# Mutating a nanobody against an excisionase family protein

The surface this nanobody covers is a patch of helices and neighboring loops, mixing nonpolar side chains with glutamates, on an excisionase family DNA-binding protein from Actinomycetes. Nothing here is measured in a lab: both the structures and the outcomes come from a predictive model.

Target: MTVETLADESGFGRADRNQSREDARRSAVRKWADRVPSLTIPEAAELCSVSREHLYRLVRTGAFPAVRMQGRYVVPAAAVEQLFKTAAAVAGAVEVAEWAAARQIEGGPR

Starting nanobody: QVQLQESGGGLVQPGGSLRLSCSASGSSISSYLMGWYRQALGKQRELVANISTSGITLYIDSVKGRFTISRDNAKNMVYLQMNSLKPEDTAVYFCNARRSKDGGSLSASNYWGQGTQVTVSS

In silico complex, binder last:
Amino acid sequence: MTVETLADESGFGRADRNQSREDARRSAVRKWADRVPSLTIPEAAELCSVSREHLYRLVRTGAFPAVRMQGRYVVPAAAVEQLFKTAAAVAGAVEVAEWAAARQIEGGPR
Amino acid sequence: QVQLQESGGGLVQPGGSLRLSCSASGSSISSYLMGWYRQALGKQRELVANISTSGITLYIDSVKGRFTISRDNAKNMVYLQMNSLKPEDTAVYFCNARRSKDGGSLSASNYWGQGTQVTVSS
């Protein structure tokens, strides 16, 4: 079950209702993330400056930290914090997939 | 090229508030991930908060609920509202701008300001 599937069912006048539902869903995700310190894939992708499709592949294959919740992945905010901690220490580009793989070998964030 | 200038730092007592400003020039910040970092004496620079181009924010645990990052793309400004300040928040605060690149690489286009000192002491 996904919200995208619901968007396909409506026909005429759907744009206004889809915008309202998307806004409500975004608000609910923000509230949940404040309590459970996690991010949706779209949110994490924006923060990591990678495409949603790329991050989803990393998550689905187990290469990037995530938790499956009710048919969706959520990304621990701590994982993104650690990515930016690495980026702050390095003058050059940080490859997200390589960073994530190294984190799993090292046993997690410090 | 983006040039960043921080302001608003200073000396404040514990429990006080400060608002940091970051003025950007050279390019619009509308396509940049913006952030605030801090570096305390003898420590490595650490993330404080990020704000994406669409306004999605991330805070480290130690400042969550006390600090608020915001952006005003029309004025080319980024702000950090710091409330309930603690001595542990004493540091030089840096504004940062990063632009994404395709291919899953966190951008090497990475711009920093000179920093502004925040000192929290009684």

Numbering is sequential along each chain, not by an antibody scheme. Each variant is built on and compared with the current lead, the best design so far, beginning with the starting nanobody.

## L58Y and L106N

What happens with L58Y in CDR2 and L106N in CDR3? The variant ranks lower. Leu58 packs against target Leu47, Ala77 and Val80, and Leu106 against target Cys48, Leu83 and Phe84. Both replacements bring polar groups to nonpolar patches, which may be why the model cannot place the variant confidently.

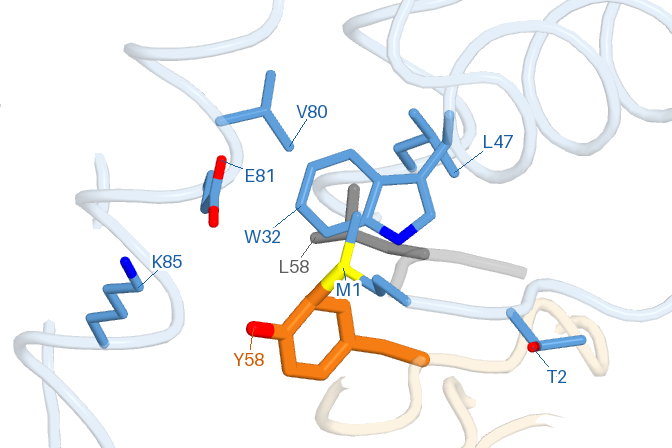
L58Y near target Leu47, Val80 and Glu81, with the old side chain gray, the new one orange and target residues blue. In every panel, a dashed line is a polar contact in that particular model; only those that persist from model to model count as bonds in the text.

## L33Y and G104Y

How do two tyrosines, L33Y in CDR1 and G104Y in CDR3, fare? They underperform in silico. Leu33 rests on target Phe84, and Gly104 forms a backbone hydrogen bond with target Val96. Added bulk could disturb either, but no reliable pose emerges to show how.

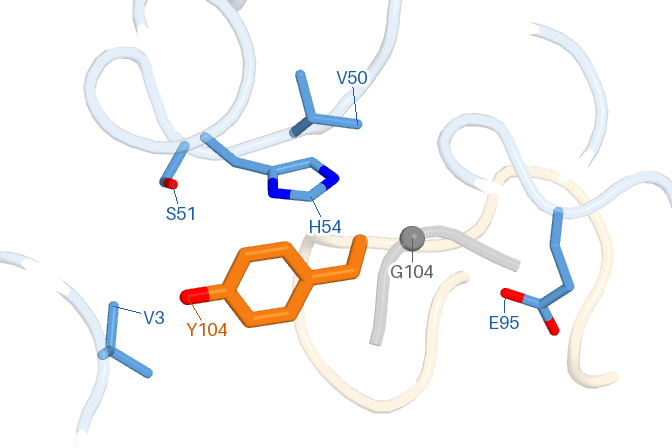
G104Y near target Val50, Ser51 and Glu95.

## L58M and S100L

What about L58M with S100L in CDR3? Predicted affinity is lower, and the pose is uncertain. A more flexible methionine replaces the leucine against target Leu47 and Val80, while a bulky leucine replaces a serine that grazes target Ser49. Either could be responsible.

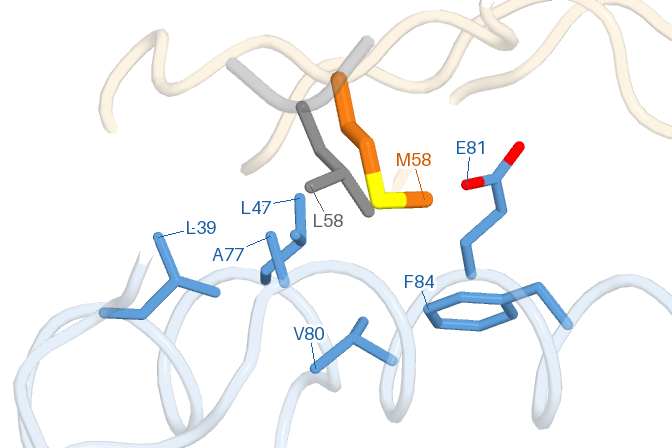
L58M among target Leu39, Leu47, Val80 and Phe84.

## A108V

How does A108V in CDR3 compare? By the model, it is less likely to bind. Ala108 sits against target Ala93, perhaps too closely for a branched valine, though the variant has no dependable pose to confirm this.

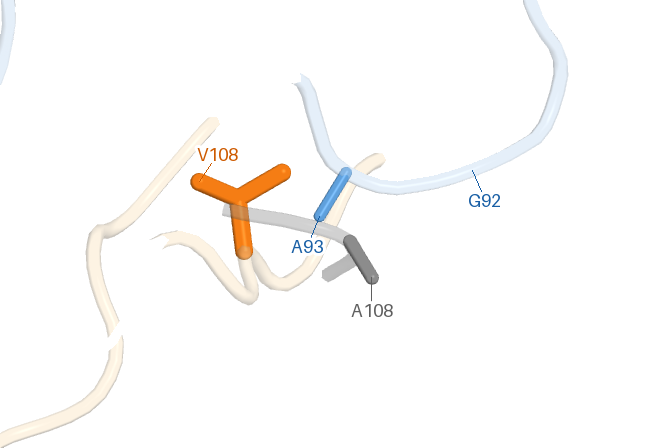
A108V overlaid on the earlier design's pose, beside target Gly92 and Ala93.

## S54K, I56L, L58F and S107G

What follows from S54K, I56L and L58F in CDR2, plus S107G in CDR3? The variant ranks higher and becomes the current lead. Phe58 keeps leucine's contacts and adds target Leu39 and Glu81, plausibly filling the patch better. Lys54 trades serine's hydrogen bond to target Glu46 for packing against it, despite lying near the like-charged target Arg52. Leu56 still meets target Glu43, Glu46 and Leu47, and position 107 still only brushes target Ala93. No single mutation can be credited.

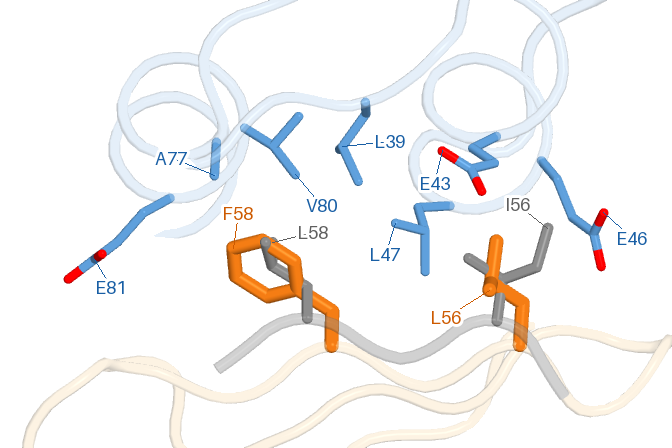
L58F and I56L against target Leu39, Glu43, Glu46, Leu47 and Val80.

## L106F

What does L106F do to this lead? It is expected to reduce affinity. Leu106 packs on target Cys48, Leu83 and Phe84 while its backbone pairs with target Val94. The ring may not fit with the loop as it stands, but the pose is too uncertain to tell.

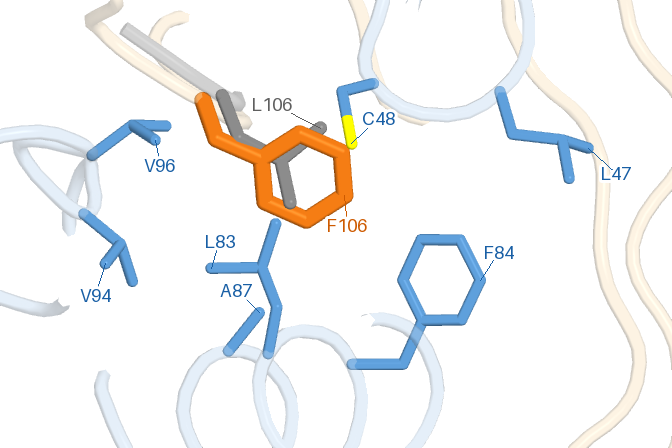
L106F near target Cys48, Leu83, Phe84 and Val94.

## L106G

And L106G at the same position? It ranks far lower, with no trustworthy pose. Glycine can still make backbone hydrogen bonds, so the likely cost is lost packing on target Leu83 and Phe84, perhaps along with a looser loop.

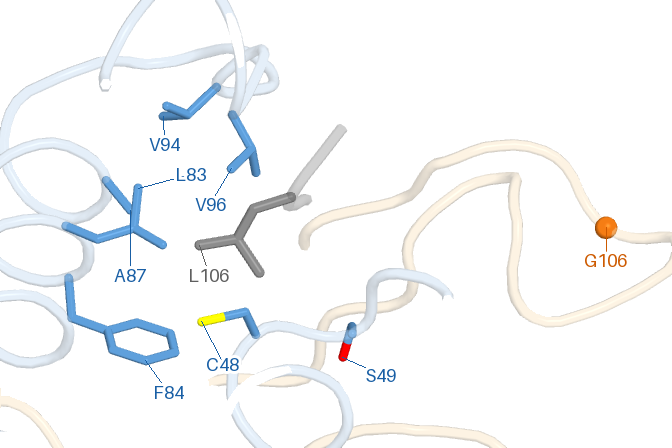
L106G overlaid on the earlier design's pose, near target Cys48, Leu83 and Phe84.

## L56N

What is the effect of L56N in CDR2? Predicted affinity is lower, and the model settles on no clear pose. Although two of Leu56's target partners are glutamates, it probably uses their carbon stems, together with target Leu47, as a nonpolar surface that suits asparagine poorly.

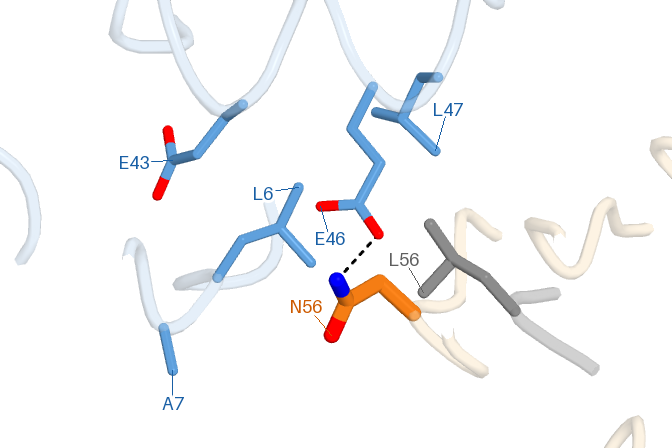
L56N near target Glu43, Glu46 and Leu47.

## L56I, S100L, K101S and N110S

How does L56I fare alongside S100L, K101S and N110S in CDR3? The variant is far less likely to bind, by the model, and cannot be placed reliably. Ile56 restores the starting residue, Lys101 has no stable contact, and Asn110 only skims target Ala91. Ser100 hydrogen-bonds to the backbone of target Ser49, which leucine's side chain cannot do, making S100L a suspect, though an unproven one.

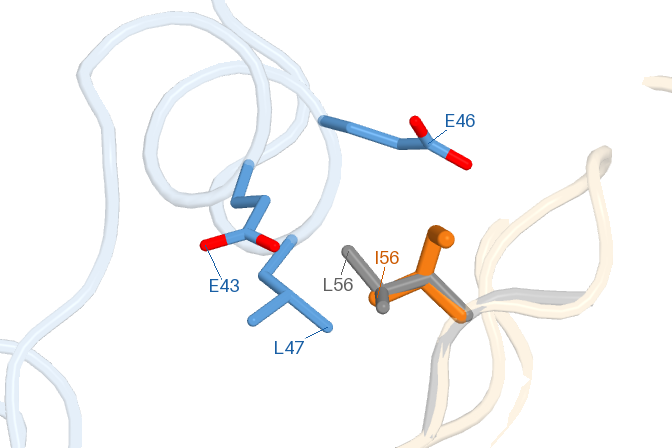
L56I overlaid on the earlier design's pose, beside target Glu43, Glu46 and Leu47.

## S105G

What comes of S105G in CDR3? It ranks far higher and is the new current lead. Ser105 packs on target Glu95, whereas Gly105 forms a backbone hydrogen bond with target Ser49. The nanobody's Arg98 gains a hydrogen bond to the backbone of target Gly92, and its Leu106 shifts from target Cys48 to Val94. Glycine's backbone freedom probably lets the loop settle more snugly.

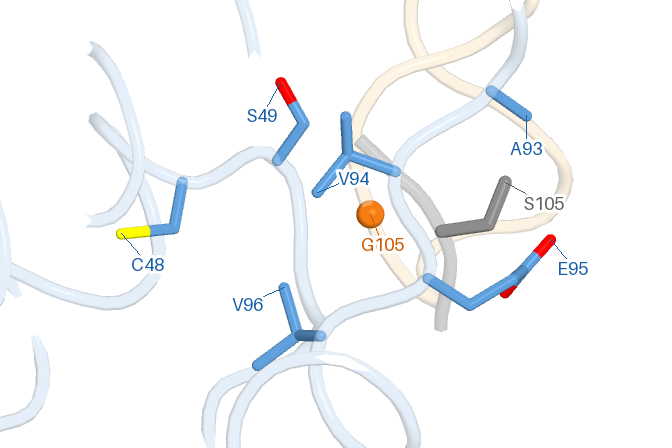
S105G among target Ser49, Val94 and Glu95.

## L33G, L56F, S100L and G105D

Where do L33G, L56F, S100L and G105D together leave the design? It ranks far lower, without a credible pose. The mutations remove the side chain resting on target Phe84, add bulk beside target Leu47, and alter two residues that hydrogen-bond to target Ser49. Their costs cannot be separated.

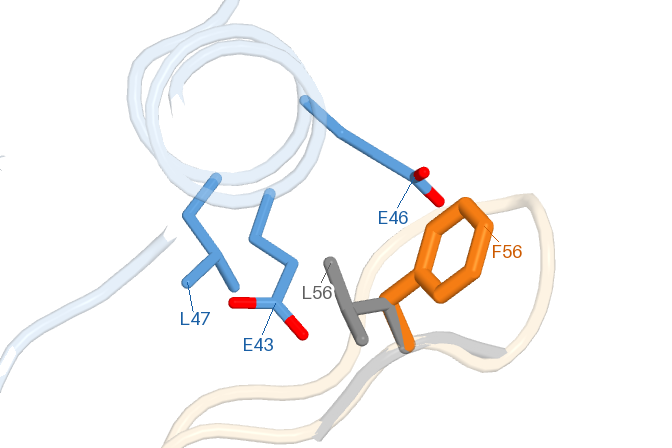
L56F overlaid on the earlier design's pose, beside target Glu43, Glu46 and Leu47.

## R98K

How does R98K in CDR3, which keeps the charge, compare? Predicted affinity is much lower, and the pose becomes uncertain. Arg98 hydrogen-bonds to the backbones of target Ala87 and Gly92. Its broad guanidinium group can bridge separate carbonyls, which lysine's single amino group presumably does less well.

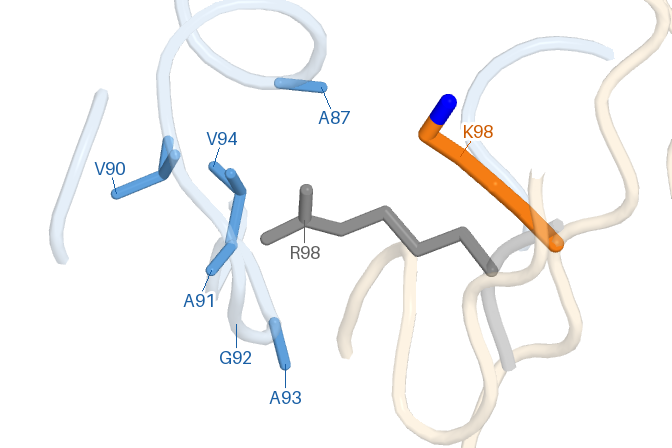
R98K near target Ala87, Val90 and Gly92.

## L33F, G55L, F58V and G103S

What results from combining L33F, G55L, F58V and G103S across the three CDRs? The variant underperforms badly in silico and has no convincing pose. Valine probably underfills Phe58's patch around target Leu47 and Val80. However, position 33 also grows beside target Phe84, and Gly103, whose backbone bonds to target Ser51, is replaced. Gly55 has no lasting target contact.

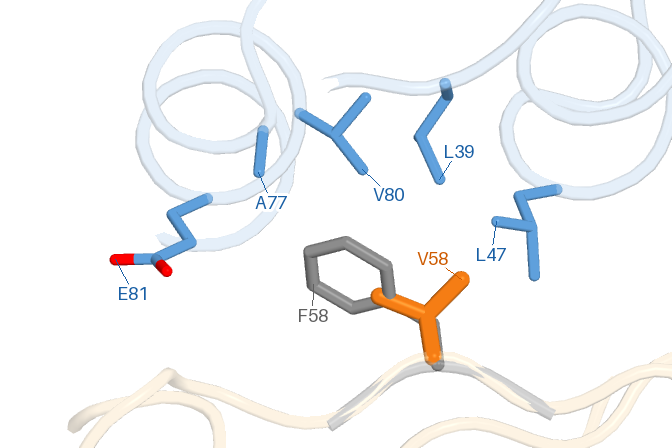
F58V overlaid on the earlier design's pose, among target Leu39, Leu47 and Val80.

## N110V

What does N110V do in CDR3? It ranks lower. Asn110 lightly touches target Ala87, Val90 and Ala91, and valine is just as marginal against target Ala91 and Gly92. These faint contacts do not explain the result.

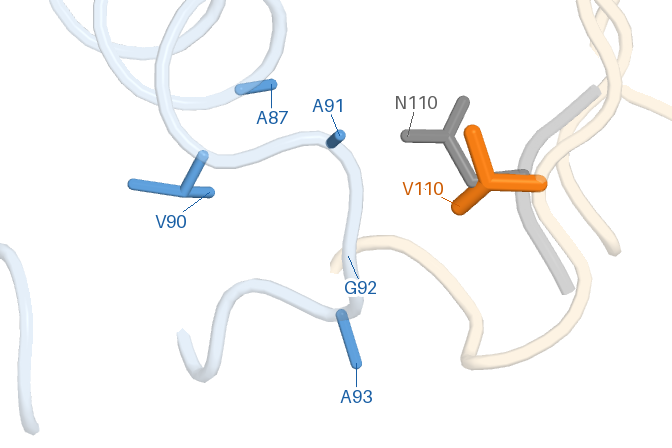
N110V near target Ala87, Val90, Ala91 and Gly92.

## R98G and A108S

How do R98G and A108S fare as a pair? They are expected to reduce affinity sharply, and the pose is unresolved. Ala108 only grazes target Ala91, Gly92 and Ala93. Losing arginine's hydrogen bonds to target Ala87 and Gly92 is the likelier cause, given R98K.

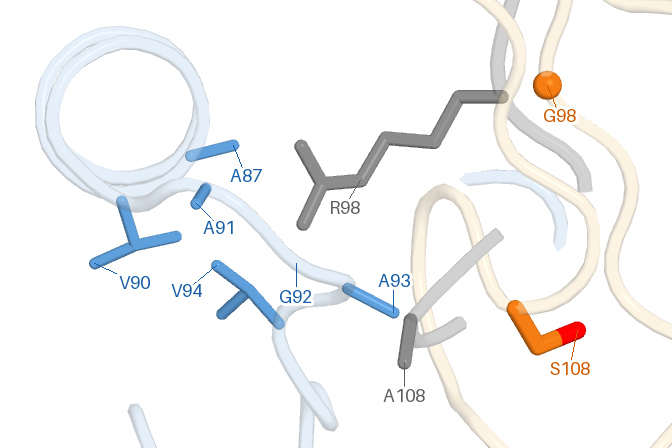
R98G and A108S near target Ala87, Gly92 and Ala93.

## G55D, S100G, K101R and G105A

What happens with G55D, S100G, K101R and G105A? The variant ranks far lower. Positions 100 and 105 lose their hydrogen bonds to target Ser49, and Arg101 does not keep the salt bridge that Lys101 makes in this lead with target Glu95. The nanobody's Arg98 lets go of target Gly92, its Gly103 releases target Ser51, and its Leu106 returns from target Val94 to Cys48. Asp55 makes no steady contact. The pattern suggests a reversal of the S105G gains, though G105A is not isolated.

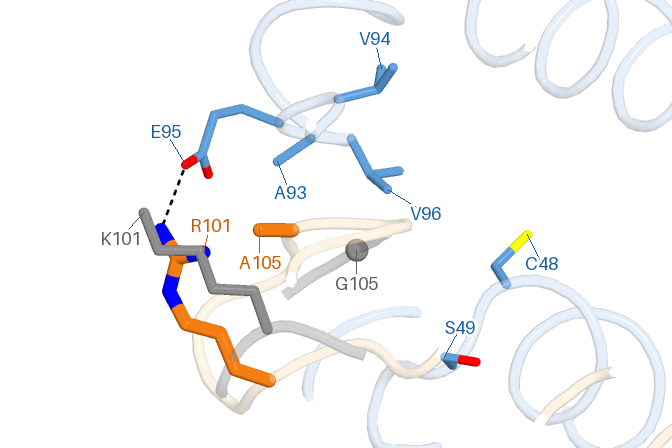
G105A and K101R near target Ser49, Val94 and Glu95.

## S100M

What about S100M alone? By the model, it is much less likely to bind. The hydrogen bond to target Ser49 disappears and the nanobody takes a different pose, with Met100 on target Glu98 and Ala101. Together with the leucine and glycine variants, this suggests that serine's small, polar side chain suits the site.

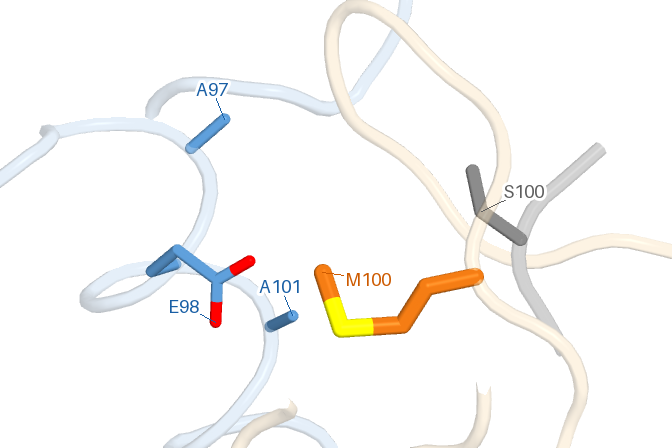
S100M near target Ala97, Glu98 and Ala101, with the earlier binder overlaid on the variant's pose.

## F58Y

What difference does the hydroxyl added by F58Y make? Predicted affinity is far lower, with no firm pose. Phe58 lies among target Leu39, Leu47, Ala77, Val80 and Glu81, a mostly nonpolar site where a hydroxyl may lack room or a partner. This also fits the earlier L58Y variant.

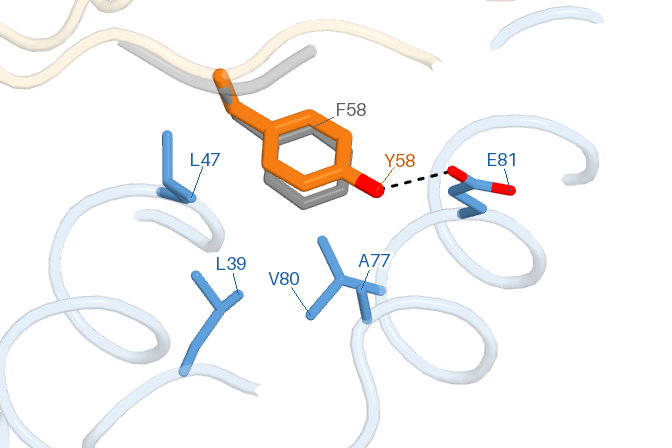
F58Y among target Leu39, Leu47, Ala77, Val80 and Glu81.

## L56V and L106F

How does L56V fare together with L106F? The pair outperforms the current lead in silico and is kept. Val56 gives up target Glu43 but retains Glu46 and Leu47. Phe106 keeps target Leu83 and Val94, including the backbone bond, and exchanges Phe84 for Cys48, Ser49 and Ala87. The nanobody's Phe58 now reaches target Phe84, and its Lys54 and Lys101 gain backbone hydrogen bonds to target Glu46 and Ser49, respectively. Nanobody Ile60 loses target Glu81, and Gly103 loses target Ser51.

L106F ranks lower when tried alone on the earlier lead, so its effect seems to depend on context. Gly105, Val56 or both may let the ring fit.

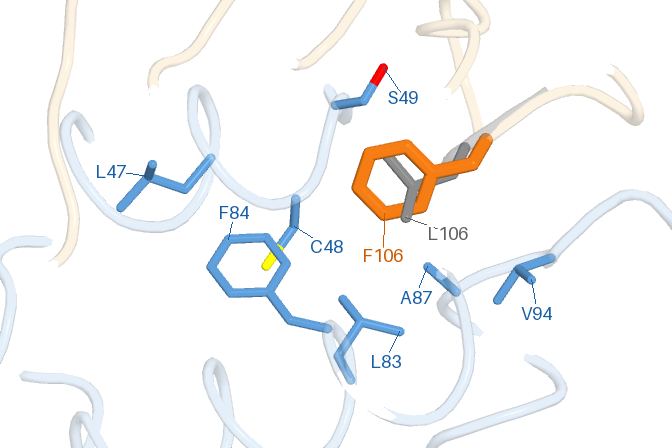
L106F among target Cys48, Ser49, Leu83, Ala87 and Val94.

## The resulting design

This last variant is the best overall, ranking far above the start with a confidently predicted interface. Relative to the start, it carries S54K, I56V, L58F, S105G, L106F and S107G.

Final nanobody: QVQLQESGGGLVQPGGSLRLSCSASGSSISSYLMGWYRQALGKQRELVANISTKGVTFYIDSVKGRFTISRDNAKNMVYLQMNSLKPEDTAVYFCNARRSKDGGGFGASNYWGQGTQVTVSS

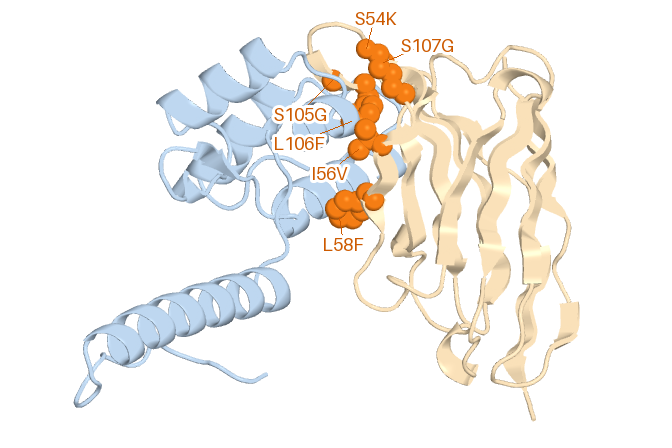
The final complex, with the target pale blue, the nanobody pale orange and side chains that differ from the start as orange spheres.

## What this target wants

The predictions favor nonpolar packing at two sites: phenylalanine at nanobody position 58, against target Leu39, Leu47, Val80 and Phe84, and a large hydrophobe at 106, against target Leu83 and Val94. Phenylalanine at 106 is favored only in the company of Gly105 and Val56. Position 56 suits an aliphatic side chain, and Leu33 remains on target Phe84.

They also favor hydrogen bonds to the target's backbone. Nanobody Arg98 ends up bonding to target Ala87, Val90 and Gly92, and Asn110 to target Ala87, Ala88 and Val90, while Gly104 and Gly105 pair with target Val96 and Ser49. At the acidic positions, nanobody Ser52 and Lys54 meet target Glu46, and Lys101 meets target Glu95.

The predictions argue against tyrosine at 58, asparagine at 56, glycine at 106, valine at 108 or 110, and replacing Arg98, Ser100 or Gly105, even by a change as mild as arginine to lysine.